# Swapping residues in an antibody Fv against an ABC transporter permease

The target, an ABC transporter permease: MITGFLLYGMLGWIMEILWTGLHSLLKKDYSLMGQTSLWMFPIYGTAVFLEPLFLFLADVPPVVRGGIYMICIYMAEYASGWGLQRVAGVCPWDYSESKYHVNGLIRLDYAPVWFTVGLFFESIFYHFLY

The starting Fv, with heavy (HC) and light (LC) chains each numbered sequentially: VH: EVQLVQSGAEVKKPGASVKVSCKASGYTFTDYRMHWVRQAPGQGLEWIGYINLKLNVITYRRKFQGRVTMTADTSTSTVYMELSSLRSEDTAVYYCARAEQGTTYFDYWGQGTLVTVSS VL: DVQVTQSPSSLSASVGDRVTITCRSSQSSSDGFGDDDLSWYLHKPGKAPQLLIYEASKRASGVPDRFSGSGSGTDFTLTISSLQPEDFATYYCQQHDDSQYTFGQGTKVEIK

Here is the predicted structure of the unmutated complex.
Amino acid sequence: MITGFLLYGMLGWIMEILWTGLHSLLKKDYSLMGQTSLWMFPIYGTAVFLEPLFLFLADVPPVVRGGIYMICIYMAEYASGWGLQRVAGVCPWDYSESKYHVNGLIRLDYAPVWFTVGLFFESIFYHFLY
Amino acid sequence: EVQLVQSGAEVKKPGASVKVSCKASGYTFTDYRMHWVRQAPGQGLEWIGYINLKLNVITYRRKFQGRVTMTADTSTSTVYMELSSLRSEDTAVYYCARAEQGTTYFDYWGQGTLVTVSS
Amino acid sequence: DVQVTQSPSSLSASVGDRVTITCRSSQSSSDGFGDDDLSWYLHKPGKAPQLLIYEASKRASGVPDRFSGSGSGTDFTLTISSLQPEDFATYYCQQHDDSQYTFGQGTKVEIK
Repeated sequence: MITGFLLYGMLGWIMEILWTGLHSLLKKDYSLMGQTSLWMFPIYGTAVFLEPLFLFLADVPPVVRGGIYMICIYMAEYASGWGLQRVAGVCPWDYSESKYHVNGLIRLDYAPVWFTVGLFFESIFYHFLY
Repeated sequence: EVQLVQSGAEVKKPGASVKVSCKASGYTFTDYRMHWVRQAPGQGLEWIGYINLKLNVITYRRKFQGRVTMTADTSTSTVYMELSSLRSEDTAVYYCARAEQGTTYFDYWGQGTLVTVSS
Repeated sequence: DVQVTQSPSSLSASVGDRVTITCRSSQSSSDGFGDDDLSWYLHKPGKAPQLLIYEASKRASGVPDRFSGSGSGTDFTLTISSLQPEDFATYYCQQHDDSQYTFGQGTKVEIK
């Protein structure tokens, strides 16, 4: 449990830095600055609670599993942002400039990204934690 | 009816601070971001920053980072913008403007507040 | 940060003239996988700015049909098909990138 929390948290930071760095590259800003929040480590670390779901869905086709993980990740993202707003008085992200936002907390056009992240974390689980 | 009513004109000396208010009415205050935009004499419009009133996220234009503070009072539906360490270049008309969540354009604007910084 | 340049800086026109104002941004936003995110505003001295066009081509509520917007990517155009006396004002385009908002320098439309 603690090992999984730490691994998913670290992978979350890495993915966020790569994502924001890719954004920098696409804007032709070759400094390639990546950014993340310290809050992202424990938020991604809660993916350890998906591990029972990885086991339960082992026989389900990947398209269906990925869709289920994507929905779980959206729910976790929404709850985390809402909870941080109440506890810390600020959410470290704001999607209110996107047409596809829900209350500024999630972006529906990121569905393929979260689908992929879910299956990626499942692969990490089976390779390194199972 | 949507209205954004700003506080009155201010005259300040260099180095002082100014706090401009913008009172919103006629709509659900927290469904919008409130932006601040200024226009110096003979110049174009210059964006300063915004506050997302639903999420309490504040973003400043990088040039104003450290000199500007935005706050809101939801009980009075009022947004405040405070600019510190005033210089003569900060002489301008300051506008509040709203943007609906999910958009990036300003559909309603306040009447403007003239801030004059003179030695 | 996106740089936004308007052309011309000023123009003189008569009532009934067709007026064209262009807006060029330094880059197309890679974060905008959707619509072009450019808006146009009208500003008269002593009055608040007024939204004319949003999302490059959509007229705001109450804006006359003579105002139209076009363009995509980095190049955008505001057209006034038949200039009216109330249309003599300064026009601004506006874009955003990475939560930073930028206005063009403005185009003053004056009576000839």

Nothing here was measured: all structures and effects on binding are computed predictions.

## Step 1: HC Gln101→Asp

In CDR-H3, HC Gln101 hydrogen-bonds to target Ser96 and rests against it. Swapping it for Asp is predicted to impair binding relative to the parent, the best design so far, which stays unless a step improves on it.

Asp touches target His101 instead, while LC Gln27 and Ser28 pick up target Asp29 and Lys27. These gains apparently cannot make up for losing Ser96.

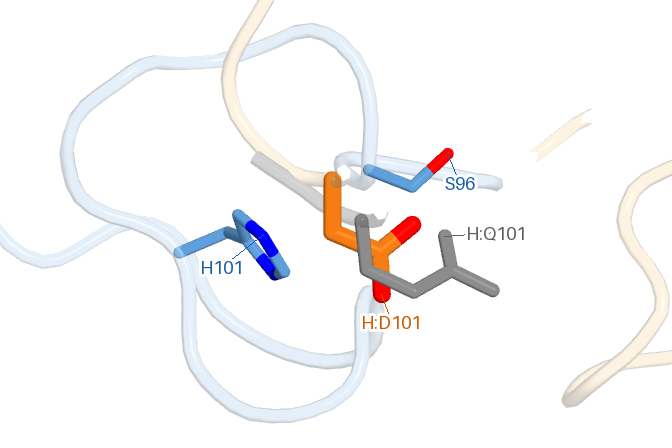
HC Gln101→Asp, with the old side chain in gray, the new one in orange, and target Ser96 and His101 in blue. Each close-up shows one of several predicted models, with close polar atoms joined by dashes; a bond that most other predictions lack is treated as absent in the text.

## Step 2: LC Glu55→Lys

LC Glu55, in CDR-L2, forms a salt bridge with target Lys99. With the charge reversed, predicted binding is reduced.

The new lysine only grazes Lys99. LC Lys58 already lies nearby, so the swap probably trades an attraction for a crowd of positive charges.

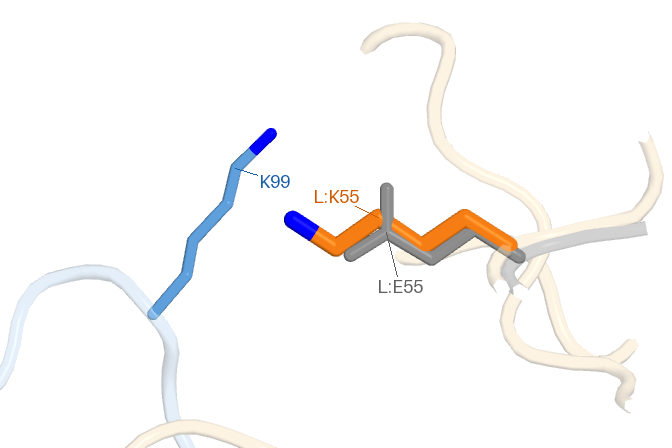
LC Glu55→Lys beside target Lys99.

## Step 3: HC Leu55→Lys, LC Glu55→Arg, LC Tyr101→Thr

HC Leu55 in CDR-H2 nestles against target Asp94, Gly104 and Leu105. LC Glu55 pairs with target Lys99, and LC Tyr101 in CDR-L3 lies against target Glu97 and hydrogen-bonds to it. Replacing all three is predicted to be severely damaging.

No reliable bound structure emerges. Losing hydrophobic packing, a salt bridge and a hydrogen bond could each contribute, but their shares are unknown.

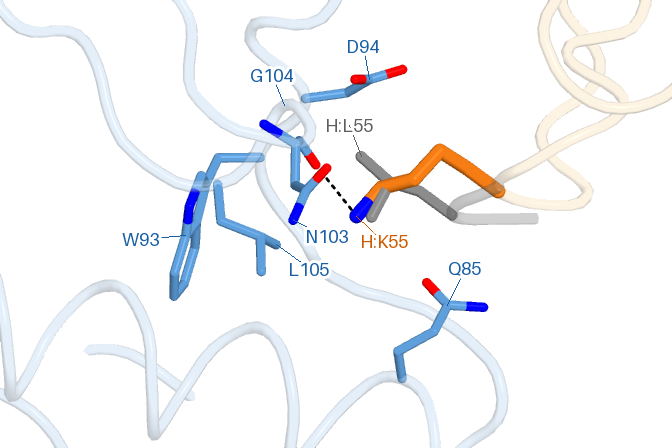
HC Leu55→Lys among target residues including Asp94, Gly104 and Leu105.

## Step 4: HC Gly102→Ser

The backbone of HC Gly102, in CDR-H3, hydrogen-bonds to target His101 and to the backbone of target Ser96. This single swap is predicted to impair binding greatly.

The Fv can no longer be placed with confidence, so contacts offer no explanation. Glycine may allow a close approach or a loop shape that even a small side chain disturbs.

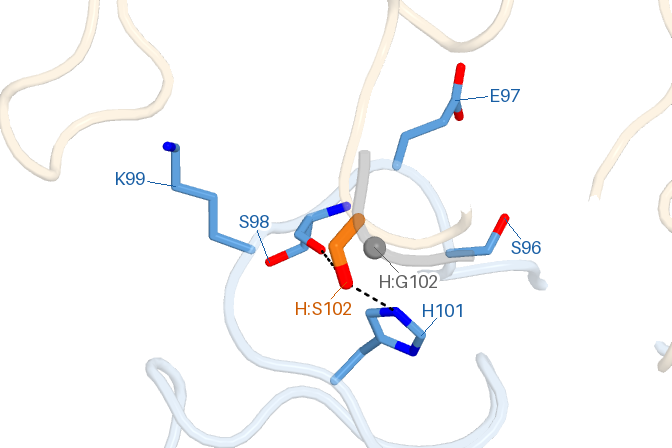
HC Gly102→Ser near target Ser96 to Lys99 and His101.

## Step 5: HC Tyr50→Asp, LC Asp97→Tyr, LC Tyr101→Trp

HC Tyr50 in CDR-H2 brushes target Asp94 and Glu97. In CDR-L3, LC Asp97 forms a salt bridge with target Lys27, and LC Tyr101 hydrogen-bonds to target Glu97. The combination is predicted to be damaging.

HC Asp50 finds no lasting partner. The new rings lean on Lys27 and Glu97 without the old polar bonds, although LC His96 gains packing and a hydrogen bond with Glu97. Bulk seems a poor substitute for polar pairing, but no swap is isolated.

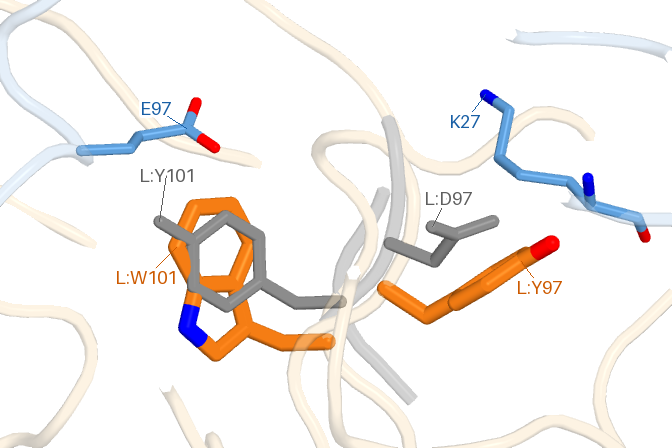
LC Asp97→Tyr and LC Tyr101→Trp with target Lys27 and Glu97.

## Step 6: HC Val57→Lys, LC His96→Asn

HC Val57 in CDR-H2 sits against target Asp94, and LC His96 in CDR-L3 skims target Glu97. The swaps are predicted to be tolerated, with about no change, so the parent stays.

Both new residues keep those contacts, and LC Phe33 now meets target Asp109. HC Lys57 forms no salt bridge with Asp94, which may be why the added charge brings no evident gain.

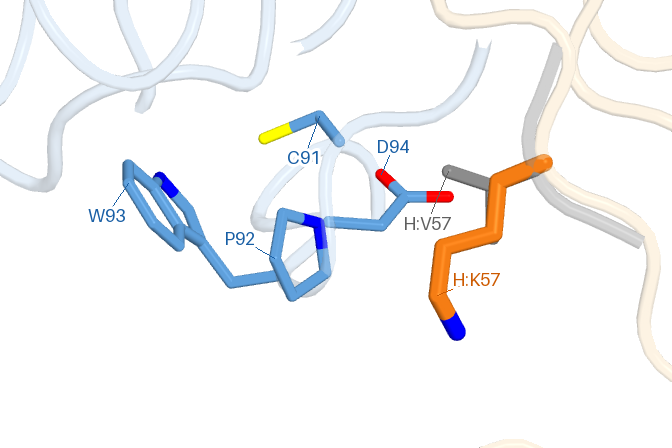
HC Val57→Lys alongside target Cys91 to Asp94.

## Step 7: HC Asn56→Asp, LC Ser30→Glu, LC Ser99→Asp

HC Asn56 in CDR-H2 lightly touches target Gln85, Gly89 and Val90, as LC Ser30 in CDR-L1 does target His23 and Lys27. LC Ser99 in CDR-L3 hydrogen-bonds to target Glu97. With all three made acidic, predicted binding is reduced.

The resulting pose is too uncertain to read. Repulsion between LC Asp99 and target Glu97 is one plausible cause.

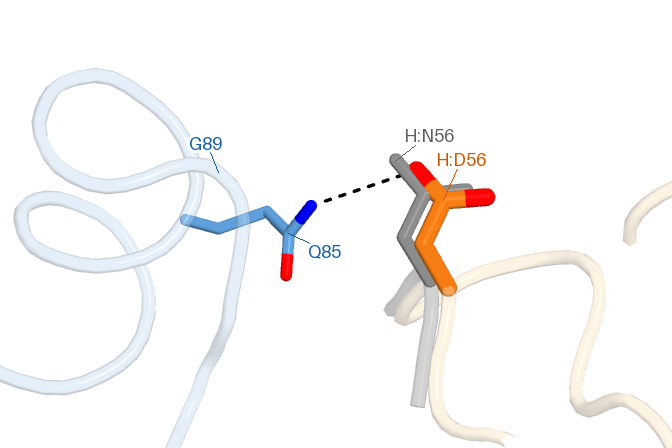
HC Asn56→Asp near target Gln85 and Gly89.

## Step 8: HC Lys54→Arg, HC Asn56→Gly, LC Phe33→Tyr

In CDR-H2, HC Lys54 hydrogen-bonds to target Asn103, while HC Asn56 makes only its glancing contacts. LC Phe33 in CDR-L1 has no stable partner. Together the swaps are predicted to improve binding, and this design becomes the parent.

HC Arg54 keeps the hydrogen bond and adds packing against Asn103, while HC Gly56 remains peripheral. LC Tyr33 settles against target Tyr100 and Asp109 and hydrogen-bonds to the latter, presumably through its hydroxyl. Either set of added contacts could underlie the gain.

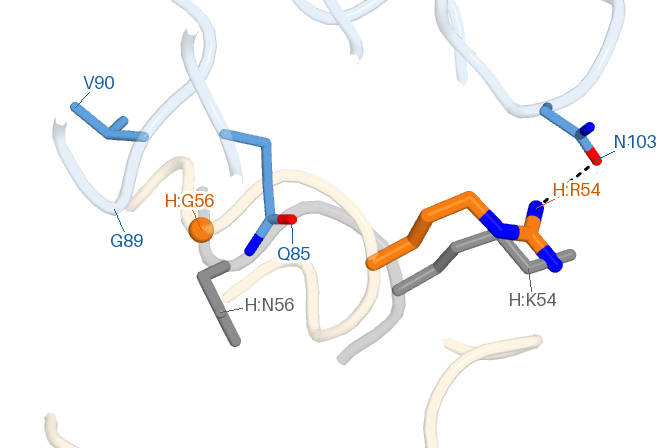
HC Lys54→Arg and HC Asn56→Gly with target Gln85, Gly89, Val90 and Asn103.

## Step 9: HC Leu55→Met, LC Tyr33→Val, LC Ser99→Arg

In this parent, HC Leu55 fits against target Cys91, Asp94, Gly104 and Leu105 and shares a backbone hydrogen bond with Cys91. LC Tyr33 holds target Tyr100 and Asp109, and LC Ser99 bonds to target Glu97. After the swaps, predicted binding is sharply reduced.

HC Met55 loses Asp94 and the Cys91 bond, its backbone bonding to target Gln85 instead. LC Val33 scarcely reaches its partners, while LC Arg99 touches Glu97 and bonds through its backbone. Poorer fit at several sites probably adds up.

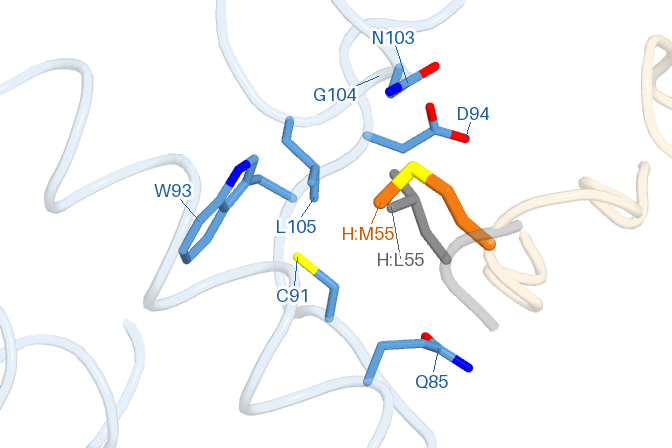
HC Leu55→Met amid target residues including Gln85, Cys91, Asp94 and Leu105.

## Step 10: LC Asp98→Leu

LC Asp98 in CDR-L3 hydrogen-bonds to target His23. Leucine here is predicted to be damaging.

It makes no persistent target contact. Though similar to aspartate in shape, its side chain cannot hydrogen-bond, which likely explains the loss.

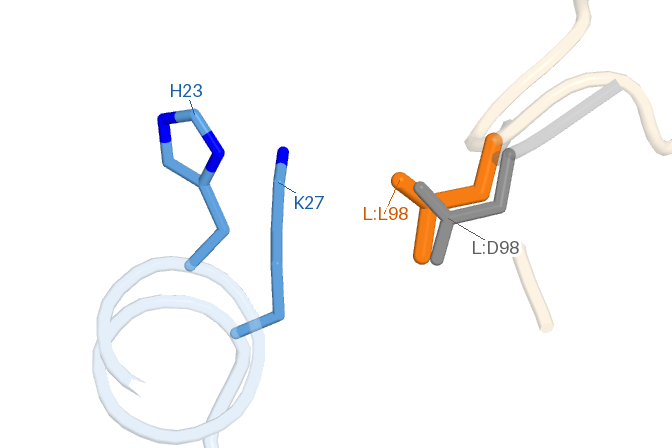
LC Asp98→Leu beside target His23 and Lys27.

## Step 11: HC Arg54→Lys, LC Tyr33→Phe

HC Arg54 engages target Asn103, and LC Tyr33 engages target Tyr100 and Asp109. Restoring both starting residues while keeping HC Gly56 is predicted to impair binding.

Lysine retains the hydrogen bond without the packing, and phenylalanine has no stable contact, suggesting that the hydroxyl anchors the ring. At least one of Arg54 and Tyr33 therefore seems to matter, though this step cannot say which.

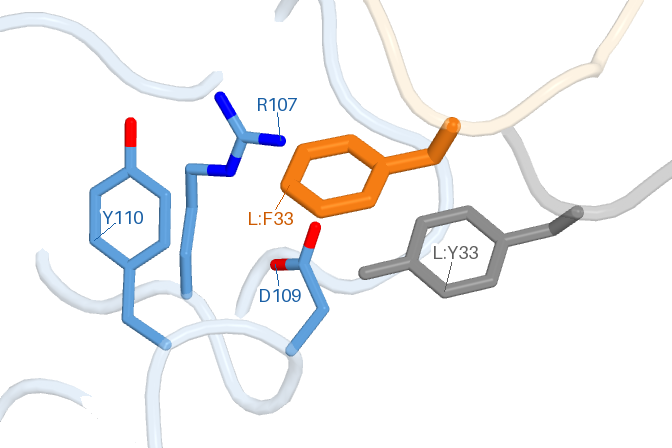
LC Tyr33→Phe near target Arg107, Asp109 and Tyr110, with the old binder laid onto the new pose.

## Step 12: HC Gln101→Tyr

HC Gln101 touches and hydrogen-bonds to target Ser96, and in this parent its backbone also bonds to target His101. Tyrosine is predicted to be advantageous, and the swap is carried forward.

The hydrogen bonds disappear, but the new residue spreads across target Ser96, His101 and Asn103. Aspartate also gave up the Ser96 bond, so the difference probably lies in the broad packing that a ring offers in return.

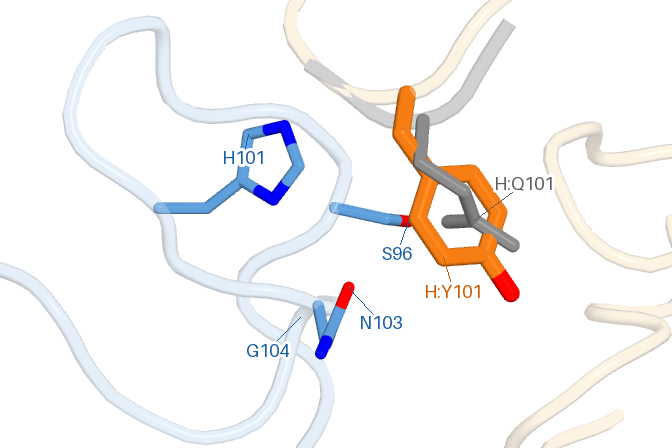
HC Gln101→Tyr with target Ser96, His101, Asn103 and Gly104.

## Step 13: HC Gly102→Tyr, LC Tyr101→Asn

HC Gly102 bonds through its backbone to target Ser96 and His101, while LC Tyr101 holds target Glu97. This pair of swaps is predicted to be highly damaging.

HC Tyr102 still bonds to both partners, HC Arg33 gains a salt bridge with Glu97, and HC Tyr50 bonds to target Asp94. However, LC Asn101 and HC Thr104 both lose hold of Glu97. Those losses, or strain from replacing glycine, may outweigh the gains.

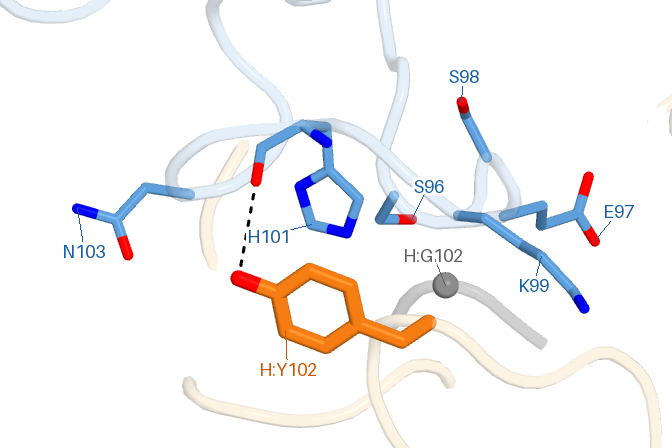
HC Gly102→Tyr near target Ser96 to Lys99, His101 and Asn103.

## Step 14: HC Leu53→Pro, LC Asp35→Asn

HC Leu53 in CDR-H2 has no regular target contact, whereas LC Asp35 in CDR-L1 lies against target Lys99 in a salt bridge. Predicted binding is improved, and both swaps are kept.

HC Pro53 likewise has no partner, and LC Asn35 hardly meets Lys99. HC Tyr101 extends to target Gly104, while HC Asn52 loses its packing against target Asp94. These contacts do not readily explain the gain. Proline might stiffen the loop in a useful shape, but neither swap is tested alone.

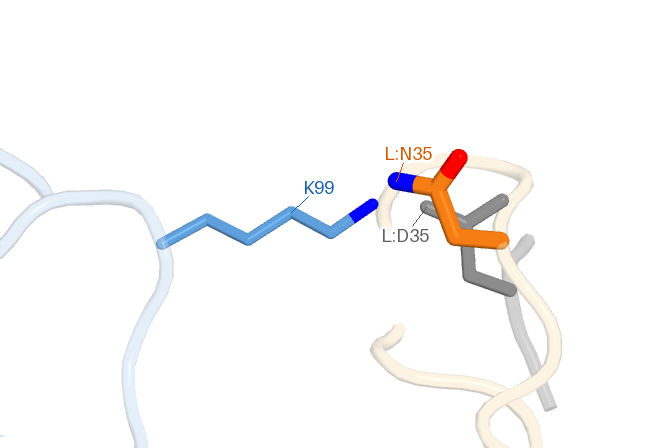
LC Asp35→Asn beside target Lys99.

## The resulting design

The best design overall carries HC Pro53, Arg54, Gly56 and Tyr101 with LC Tyr33 and Asn35. Its predicted binding is greatly improved over the start, and its interface is modelled with confidence.

Its sequence: VH: EVQLVQSGAEVKKPGASVKVSCKASGYTFTDYRMHWVRQAPGQGLEWIGYINPRLGVITYRRKFQGRVTMTADTSTSTVYMELSSLRSEDTAVYYCARAEYGTTYFDYWGQGTLVTVSS VL: DVQVTQSPSSLSASVGDRVTITCRSSQSSSDGYGNDDLSWYLHKPGKAPQLLIYEASKRASGVPDRFSGSGSGTDFTLTISSLQPEDFATYYCQQHDDSQYTFGQGTKVEIK

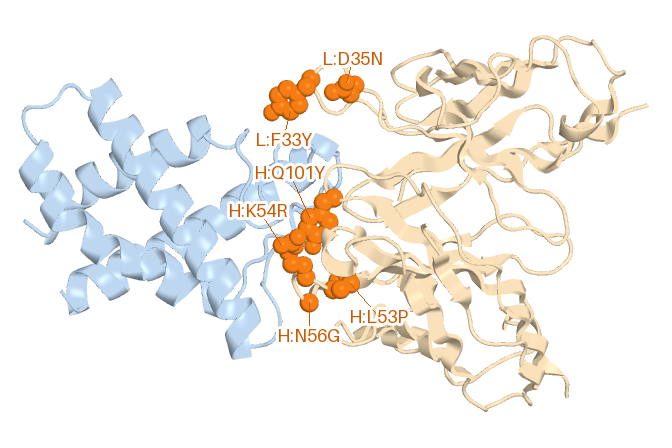
The whole final complex, with the target pale blue, the binder pale orange and side chains that differ from the start as orange spheres.

## What this target wants

The predictions favor a close grip on the target loop around Asp94, Ser96 and Glu97. HC Arg33 and Asn52 and LC Ser99 and Tyr101 supply hydrogen bonds there, while HC Gly102 pairs backbone to backbone. For packing, they favor leucine at HC 55 and tyrosine at HC 101, the only gain traced to a single swap.

Around this core, they favor tyrosine at LC 33 facing target Asp109, glutamate at LC 55 facing target Lys99, and aspartates at LC 97 and 98 facing target Lys27 and His23. HC Pro53, Arg54 and Gly56 and LC Tyr33 and Asn35 are supported only in combinations, and HC 57 appears permissive.

The predictions argue against a side chain at HC 102, aspartate at HC 101, positive charge at LC 55, and trading the polar bonds of CDR-L3 for hydrophobic bulk.